Interviewer: The target is a GntR family transcriptional regulator from Alkalicoccobacillus gibsonii: MVKYQHIAETIEMKITKNEPYYKGKLPVVETLMATYEVSKSTIIKSLAILEEKGLIYQVRGSGIYVRKPKRQSGYLKYPQYVLNEVNSDTDRVLETVKLTIQKPNRETAHLLELSDTDEIYYLERIHSIDGEVICIEKSFYNKKHVTYLNHEITTGSIIDYIKKAYGYQSIHFETYLNVDVLSNLEAKILGLNEKDPKITFNVMYYLPNYNPLGLTNLTYHYKRSTFHFQTTSG

The starting nanobody, numbered sequentially along its chain, is: EVQLVESGGGLVQPGGSLRLSCVGSGRTYSGYVGGWYRQAPGQEPEFLARILSQRIIIYADSVKGRFTISRDLAKSTVYLQMDYLKPEDTAVYYCNAISLYRNTEAWGQGTQVTVSS

In silico complex, binder last:
């Protein structure tokens, strides 16, 4: 991970945790340079990442500011770039139901551009908040690129693991949101009725060269899910 | 293929306790989500409890606080501890296993629980 990406992630964490000096107006560039012991150009690159993510905005002659959601609570954070992130101050719990190596089914092989000799990791996790199930996760990772996963790794962010373990500076995400109805088995897992509504996210992951890395299907409990997005049109 | 076998049913007086066991045959119960249902004569099946993990358990309101689901992965067994039993709890109790991965659902043969003075 290059230095400016690490600094951007550190500042993002401080914003998310609502730390002092990161609640509204951020420290000036000179202070950030001193704090992180880096050049001005490195701080500028870090801030550009945060601005692209919709976390901050800059006002010439005034400063750098956190973009705060208008609603104070009652929503789930859904950053476009990280879907499997385990927030350090979140009450979201990830429980692994299944982790296995297998051949892909037809749809997965097509989406990940795999042959019939290729293998994937299949990962199934249940997400809960305050003891209440909110999400069923099904994830598929191309074993050519993710050569090792174990149960301990699945207690956290798989994408963060992949970046660190294999040295990727960035992972590209593509997300499709659907509204549909629950199958009988999905409903039983979520404690709902068959054909109750569901919100699904289908997320594709790509390596920096845009080769398919994996995909995740997220199925959310309709009564326990409100999602917040912030973007910038530049 | 997972096959499920319940045991531990029987006759008990009101206020008593029973512990049901559901043993899974085959490779492992660890890839399945275990649960319990019951059915009284002339009634629709009723969901009781489901264990998704050690930390994620769902109970029906009708049994919350009286019934406890647990599992022992090494023994491929799911348990239902039933306390403060009432005549209304009289039913055939079925264990259930779900695999979203296999898109399958398995049921045991059932065990009779009778609560009578």
């Amino acid at each position: 991970m290059v230095k400016y990406q690490h600094i951007a992630e550190t500042i993002e964490m401080k914003i998310t945790k609502n730390e002092p000096y990161y609640k509204g107006k951020l420290p000036v560039v000179e202070t950030l340079m001193a704090t992180y012991e880096v050049s001005k150009s490195t701080i500028i690159k870090s801030l550009a990442i945060l601005e692209e993510k919709g976390l901050i905005y800059q006002v010439r002659g005034s400063g750098i500011y956190v973009r705060k959601p208008k609603r104070q609570s009652g929503y789930l954070k859904y950053p476009q770039y990280v879907l499997n992130e385990v927030n350090s101050d979140t009450d979201r719990v990830l429980e692994t139901v299944k982790l296995t190596i297998q051949k892909p089914n037809r749809e997965t092989a097509h989406l990940l551009e795999l042959s019939d000799t290729d293998e994937i990791y299949y990962l199934e996790r249940i997400h809960s908040i305050d003891g209440e199930v909110i999400c069923i996760e099904k994830s598929f990772y191309n074993k050519k690129h993710v050569t090792y996963l174990n149960h301990e790794i699945t207690t956290g962010s798989i994408i963060d693991y992949i970046k660190k373990a294999y040295g990727y500076q960035s992972i590209h995400f593509e997300t499709y949101l659907n509204v549909d109805v629950l199958s009988n088995l999905e409903a039983k897992i979520l404690g709902l009725n068959e054909k109750d509504p569901k919100i699904t996210f289908n997320v594709m992951y790509y390596l920096p060269n845009y080769n398919p890395l994996g995909l995740t299907n997220l199925t959310y409990h309709y009564k326990r899910s409100t999602f917040h997005f912030q973007t910038t049109s530049g | 293929e997972v096959q499920l076998v319940e045991s531990g049913g029987g006759l008990v007086q009101p206020g008593g306790s029973l512990r049901l066991s559901c043993v899974g045959s085959g490779r492992t119960y660890s890839g399945y989500v275990g649960g319990w249902y019951r059915q009284a004569p002339g009634q629709e099946p009723e969901f009781l409890a489901r264990i998704l993990s050690q930390r994620i358990i769902i109970y029906a309101d009708s049994v919350k606080g009286r019934f406890t689901i647990s599992r022992d992965l090494a023994k491929s067994t799911v348990y239902l501890q039933m306390d403060y039993l009432k005549p209304e709890d009289t039913a055939v109790y079925y264990c259930n296993a779900i695999s979203l991965y296999r898109n399958t659902e398995a049921w045991g043969q059932g065990t009779q629980v009778t609560v009578s003075s």

Designer: All structures and binding effects here are predictions from computer models, not measurements.

Interviewer: What does L100->R in the nanobody's CDR3 do?

Designer: Predicted binding is far weaker. The leucine rests against the target's I136, K138, L185 and I189, while the arginine variant finds no reliable pose. A long, charged side chain probably suits this largely greasy patch poorly.

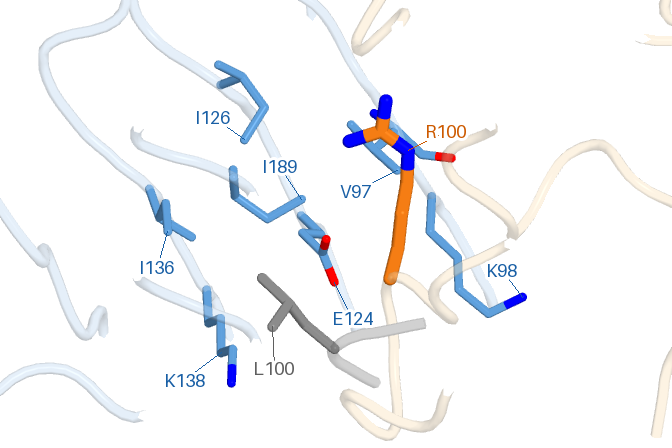
L100->R overlaid on the earlier pose near target I136, K138 and I189, with the old side chain gray, the new one orange and target residues blue. Only one of the repeated predictions is pictured each time, with dashes for its possible hydrogen bonds; the text follows the consensus of the predictions, so the two can differ.

Interviewer: And Y101->D, next door?

Designer: Predicted affinity increases. The tyrosine lies against the target's K98, Q102 and Y122, hydrogen bonding to Q102. Aspartate gives up Q102 but forms a salt bridge with K98, which seems to outweigh having the target's acidic E124 nearby. The binder's L100 also trades packing against target K138 for a backbone hydrogen bond. This becomes the running best.

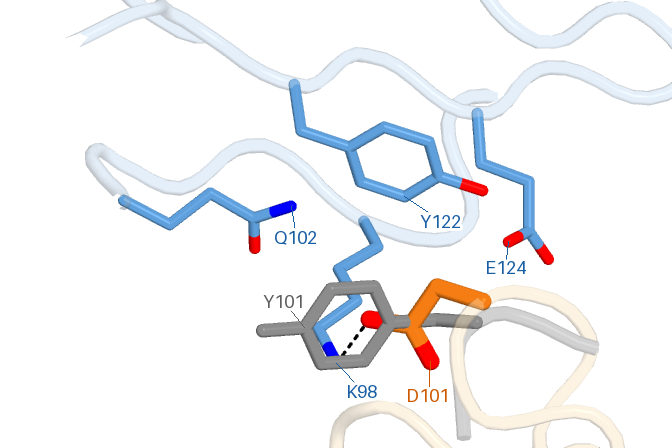
Y101->D with target K98, Q102, Y122 and E124.

Interviewer: How does S53->H fare in CDR2?

Designer: Predicted binding is essentially unchanged. Histidine still touches the target's E95 but lacks serine's hydrogen bond to it. Binder residues 54 to 56 gain backbone hydrogen bonds to E95, while R55 loses its salt bridge there. The changes may cancel, and serine stays.

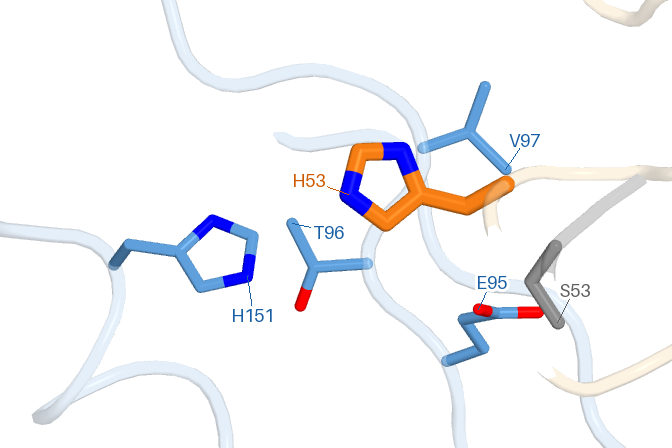
S53->H beside target E95, T96 and V97.

Interviewer: What about L100->Y?

Designer: Predicted affinity drops sharply. Leucine sits against the target's E124, L185 and I189, and with tyrosine no dependable complex emerges. The ring may be too bulky for that space, so leucine remains.

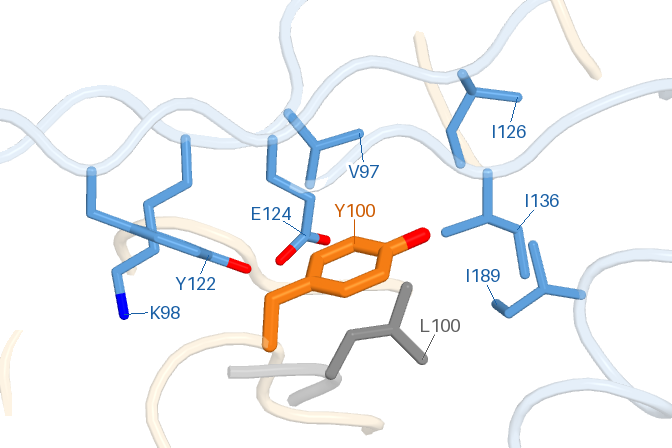
L100->Y overlaid on the earlier pose near target E124, I136 and I189.

Interviewer: The next round is D101->F.

Designer: That gives weaker predicted binding and an uncertain pose. Phenylalanine can make neither aspartate's salt bridge to target K98 nor the original tyrosine's hydrogen bond to Q102. The position appears to need a polar partner for these residues, and aspartate stays.

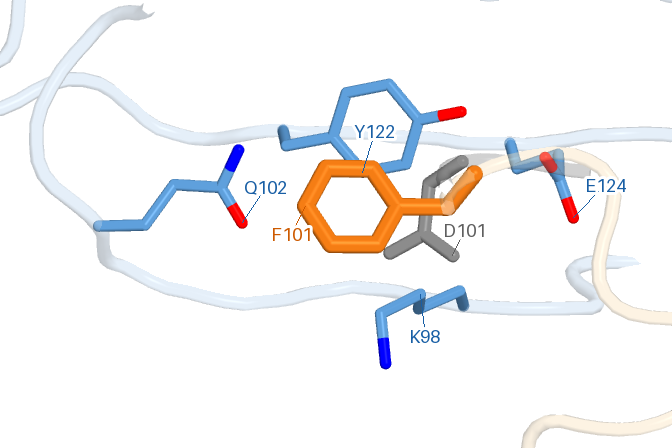
D101->F with target K98, Q102, Y122 and E124.

Interviewer: What happens with S30->T in CDR1?

Designer: Predicted affinity holds about level. Serine only grazes the target's V97, and threonine makes no consistent contact, so little seems at stake here. The swap is left behind.

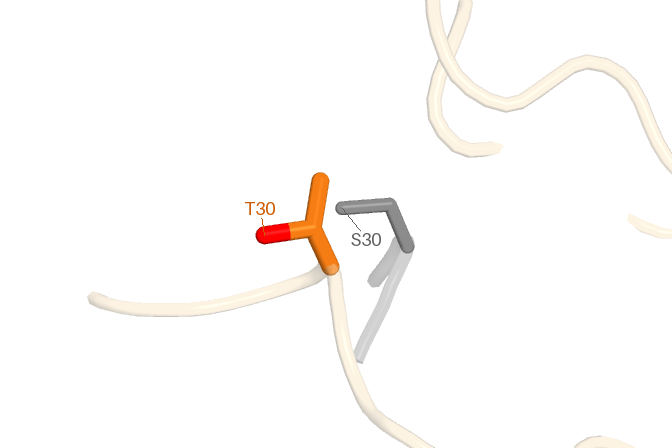
S30->T, with no target residue close enough to draw.

Interviewer: And S53->T?

Designer: Predicted binding is stronger. Threonine keeps serine's packing and hydrogen bond with target E95, and the binder's D101 gains a hydrogen bond to target Q102. The added methyl group might steady the loop, though the local contacts don't explain the gain. T53 joins the running best.

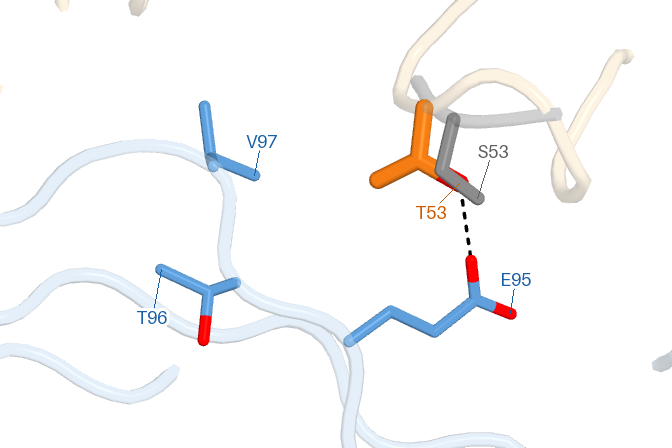
S53->T beside target E95, T96 and V97.

Interviewer: What comes of L100->D?

Designer: A large decrease in predicted affinity. Leucine's contacts with the target's E124, I136, L185 and I189 give way to an unresolved pose. Aspartate would bring negative charge beside E124 and cover little hydrophobic surface. With arginine and tyrosine also faring badly, the site seems to favor a medium-sized aliphatic side chain, and leucine is kept.

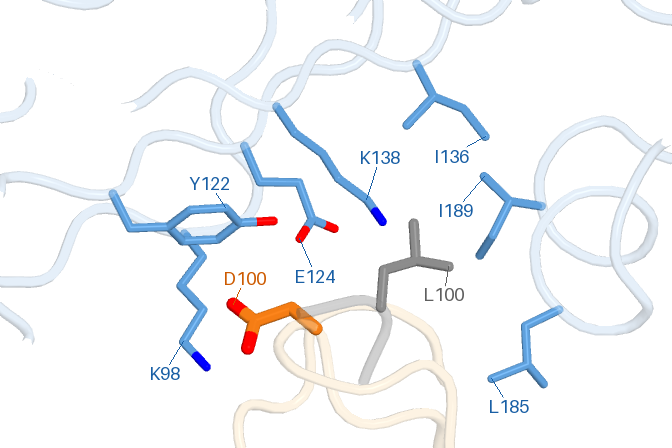
L100->D overlaid on the earlier pose near target E124, I136, L185 and I189.

Interviewer: Where does G31->D in CDR1 lead?

Designer: To stronger predicted binding. Glycine only brushes the target's V97 and K98, whereas D31 makes a backbone hydrogen bond with K98, and the binder's S99 now hydrogen bonds to that lysine too. No new salt bridge appears, so the benefit may come from a better-seated loop. D31 is carried forward.

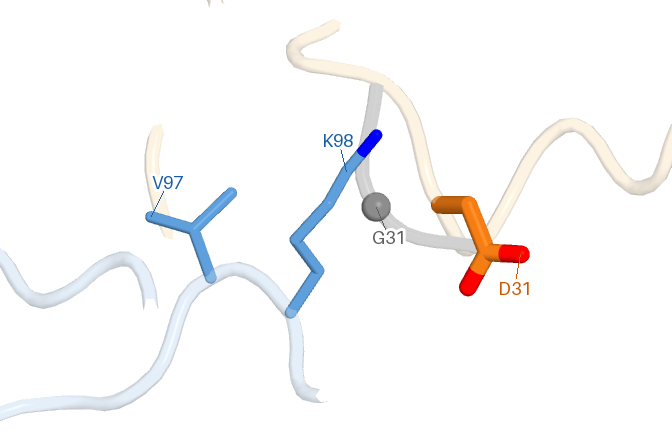
G31->D beside target V97 and K98.

Interviewer: This round combines R50->T + L52->A + T53->N in CDR2 with N103->D in CDR3.

Designer: Predicted binding is much weaker. R50 lies along target K188 and hydrogen bonds to its backbone, but threonine hardly reaches it. Alanine largely gives up L52's packing on target I126 and I189. N53 keeps the bond to E95 and adds one to the target's T96 backbone, while position 103 stays peripheral. Elsewhere, the binder's Y37 meets K188 and D31 loses its bond to K98. The shortened side chains at 50 and 52 are plausible causes, but neither is isolated, and the set is dropped.

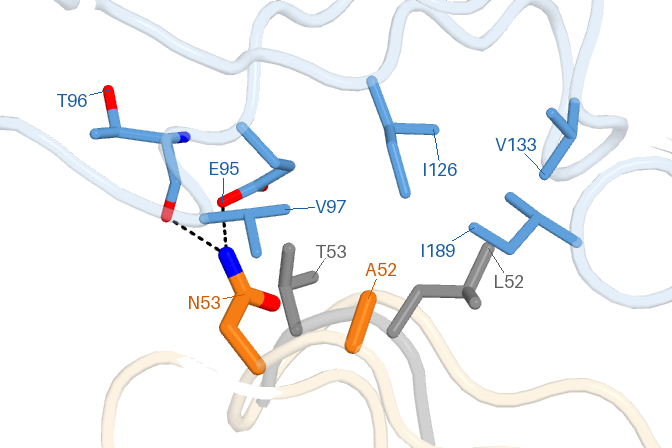
T53->N and L52->A near target E95, T96, I126 and I189.

Interviewer: What does I56->T do in CDR2?

Designer: Predicted affinity hardly moves. Isoleucine lies against the target's E95 and I126; threonine keeps I126 and hydrogen bonds to E95, while the binder's E105 loses packing against target K188. It looks like an even trade, and the running best keeps isoleucine.

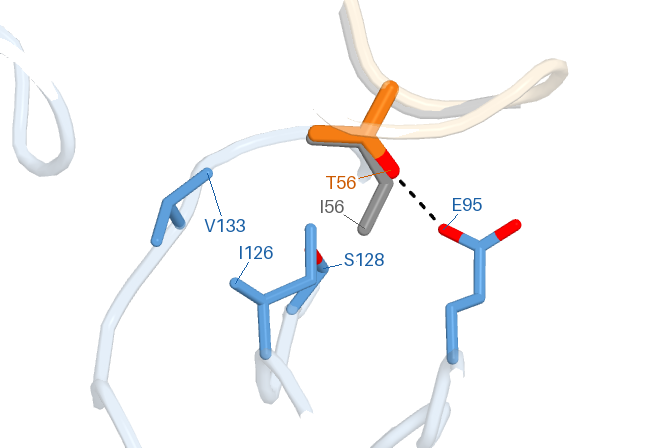
I56->T with target E95, I126, S128 and V133.

Interviewer: And L52->M + T53->I + I56->V + D101->N?

Designer: Predicted affinity falls steeply, with no trustworthy pose to inspect. Isoleucine lacks the hydroxyl that T53 offers target E95, and asparagine lacks the charge that D101 pairs with target K98. The other swaps reshape side chains resting on target I126. Any of these could contribute, and none is kept.

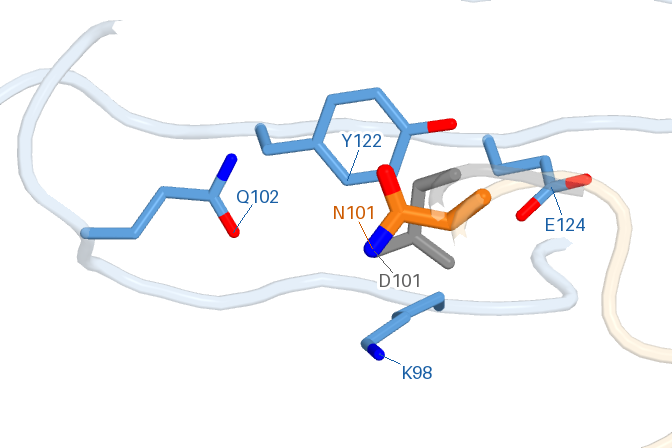
D101->N, one of this round's swaps, with target K98, Q102, Y122 and E124.

Interviewer: How about L52->I + I56->T + I58->Q in CDR2, with T104->V in CDR3?

Designer: Predicted affinity increases. I52 preserves the packing on target I126 and I189, and T56 again hydrogen bonds to E95. I58 only skims the end of the target's helix, whereas glutamine hydrogen bonds to the I189 backbone. Position 104 just brushes target L185 either way. The binder's T53 also gains contact with I126, and E105 loses packing against K188. Since I56->T alone is neutral, Q58's bond is an appealing explanation, though it isn't isolated. The whole set enters the running best.

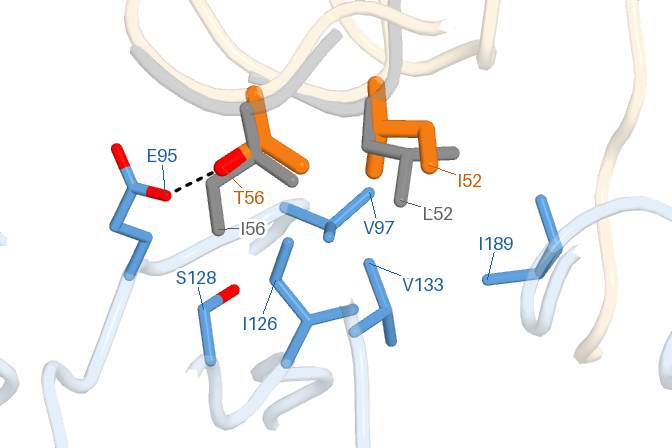
I56->T and L52->I near target E95, I126 and I189.

Interviewer: What follows from R55->S + T56->P + I98->V + D101->N?

Designer: Far weaker predicted binding, and no credible pose. Serine shortens a side chain resting on target E95, and proline removes the hydroxyl bonded to it while constraining the backbone. In CDR3, valine offers less surface to target L185 and K188, and asparagine cannot form the K98 salt bridge. The causes can't be separated, and the running best stands.

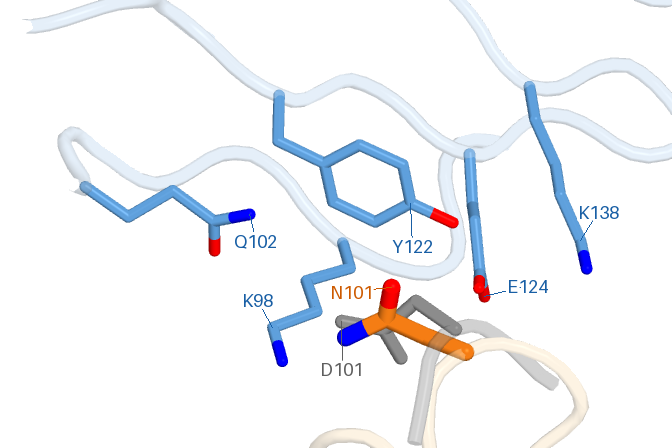
D101->N, one of this round's swaps, near target K98, Q102, Y122 and E124.

Interviewer: And N103->D by itself?

Designer: Predicted binding stays about the same. Both residues only graze target L185, so the new charge seems to have little to act on. That suggests it is not the main problem in the earlier combination containing it. Asparagine stays.

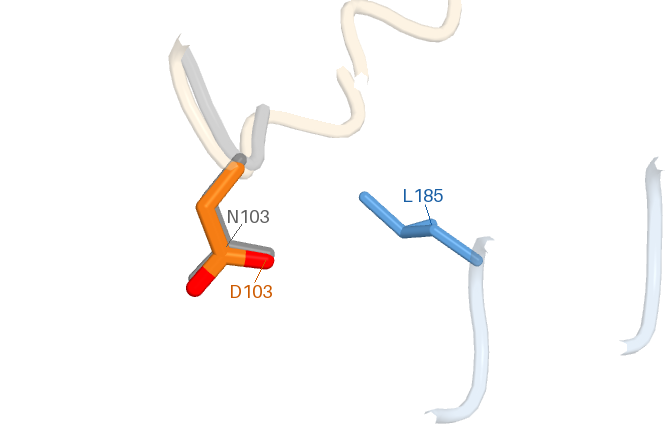
N103->D beside target L185.

Interviewer: What of T56->Y + I98->A + V104->I + E105->K?

Designer: Predicted affinity decreases greatly, and the pose is unreliable. Tyrosine puts a large ring where T56 meets target E95 and I126, and alanine removes most of the side chain that I98 lays against L185 and K188. V104 is marginal, but E105 forms a salt bridge with target K188, which a lysine would likely repel. No single swap can be blamed, and all are discarded.

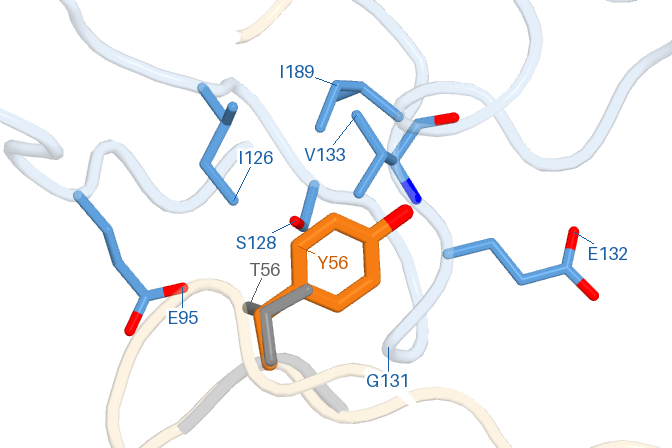
T56->Y, one of this round's swaps, overlaid on the earlier pose near target E95, I126 and S128.

Interviewer: And E105->W in CDR3?

Designer: Predicted binding is much weaker. Glutamate rests on target L185 and pairs with K188, while the tryptophan variant has no convincing pose. Lost charge, added bulk or both could be responsible, so glutamate stays.

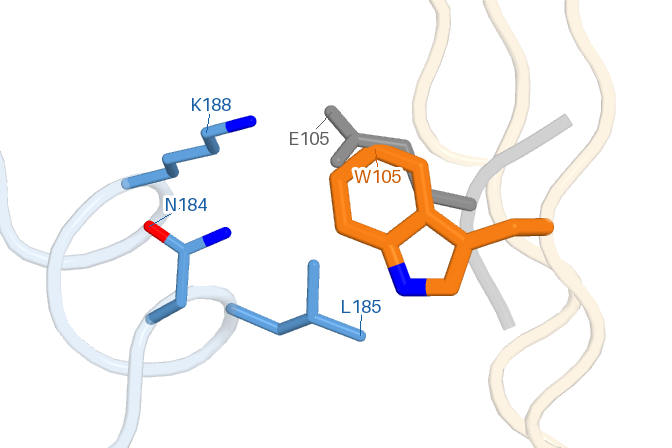
E105->W overlaid on the earlier pose near target N184, L185 and K188.

Interviewer: Which design comes out best overall?

Designer: The one carrying G31->D + L52->I + S53->T + I56->T + I58->Q + Y101->D + T104->V. Its predicted binding is far stronger than the starting nanobody's, and its interface is modelled with confidence.

Its sequence is: EVQLVESGGGLVQPGGSLRLSCVGSGRTYSDYVGGWYRQAPGQEPEFLARIITQRTIQYADSVKGRFTISRDLAKSTVYLQMDYLKPEDTAVYYCNAISLDRNVEAWGQGTQVTVSS

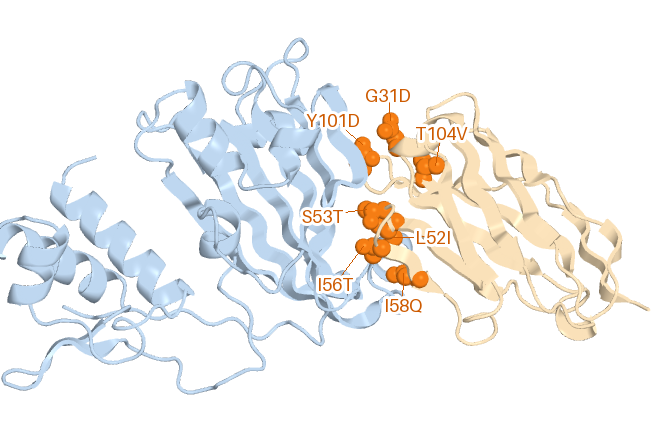
The final complex, with the target pale blue, the binder pale orange and side chains that differ from the start as orange spheres.

Interviewer: What does this target want from a binder?

Designer: The predictions favor a hydrophobic center with polar partners around it. The binder's L100, I98, I52 and V33 cover the patch formed by L185 and I189 on the target's helix and I126 and I136 on its strands. Leucine at 100 has the clearest support.

Around that center, they favor acidic side chains facing the target's lysines: D101 for K98 and E105 for K188. Binder D31 and S99 add hydrogen bonds to K98. Target E95 suits a small hydroxyl-bearing residue at 53, preferably threonine, while 56 accepts threonine or isoleucine. Long polar side chains, R50 and Q58, reach the backbone of the target's helix, though their individual worth is untested.

The predictions argue against charge or a large ring at 100, phenylalanine at 101, tryptophan at 105, and combinations that strip away several established contacts. The modest swaps at binder positions 30 and 103, on the rim, make little difference.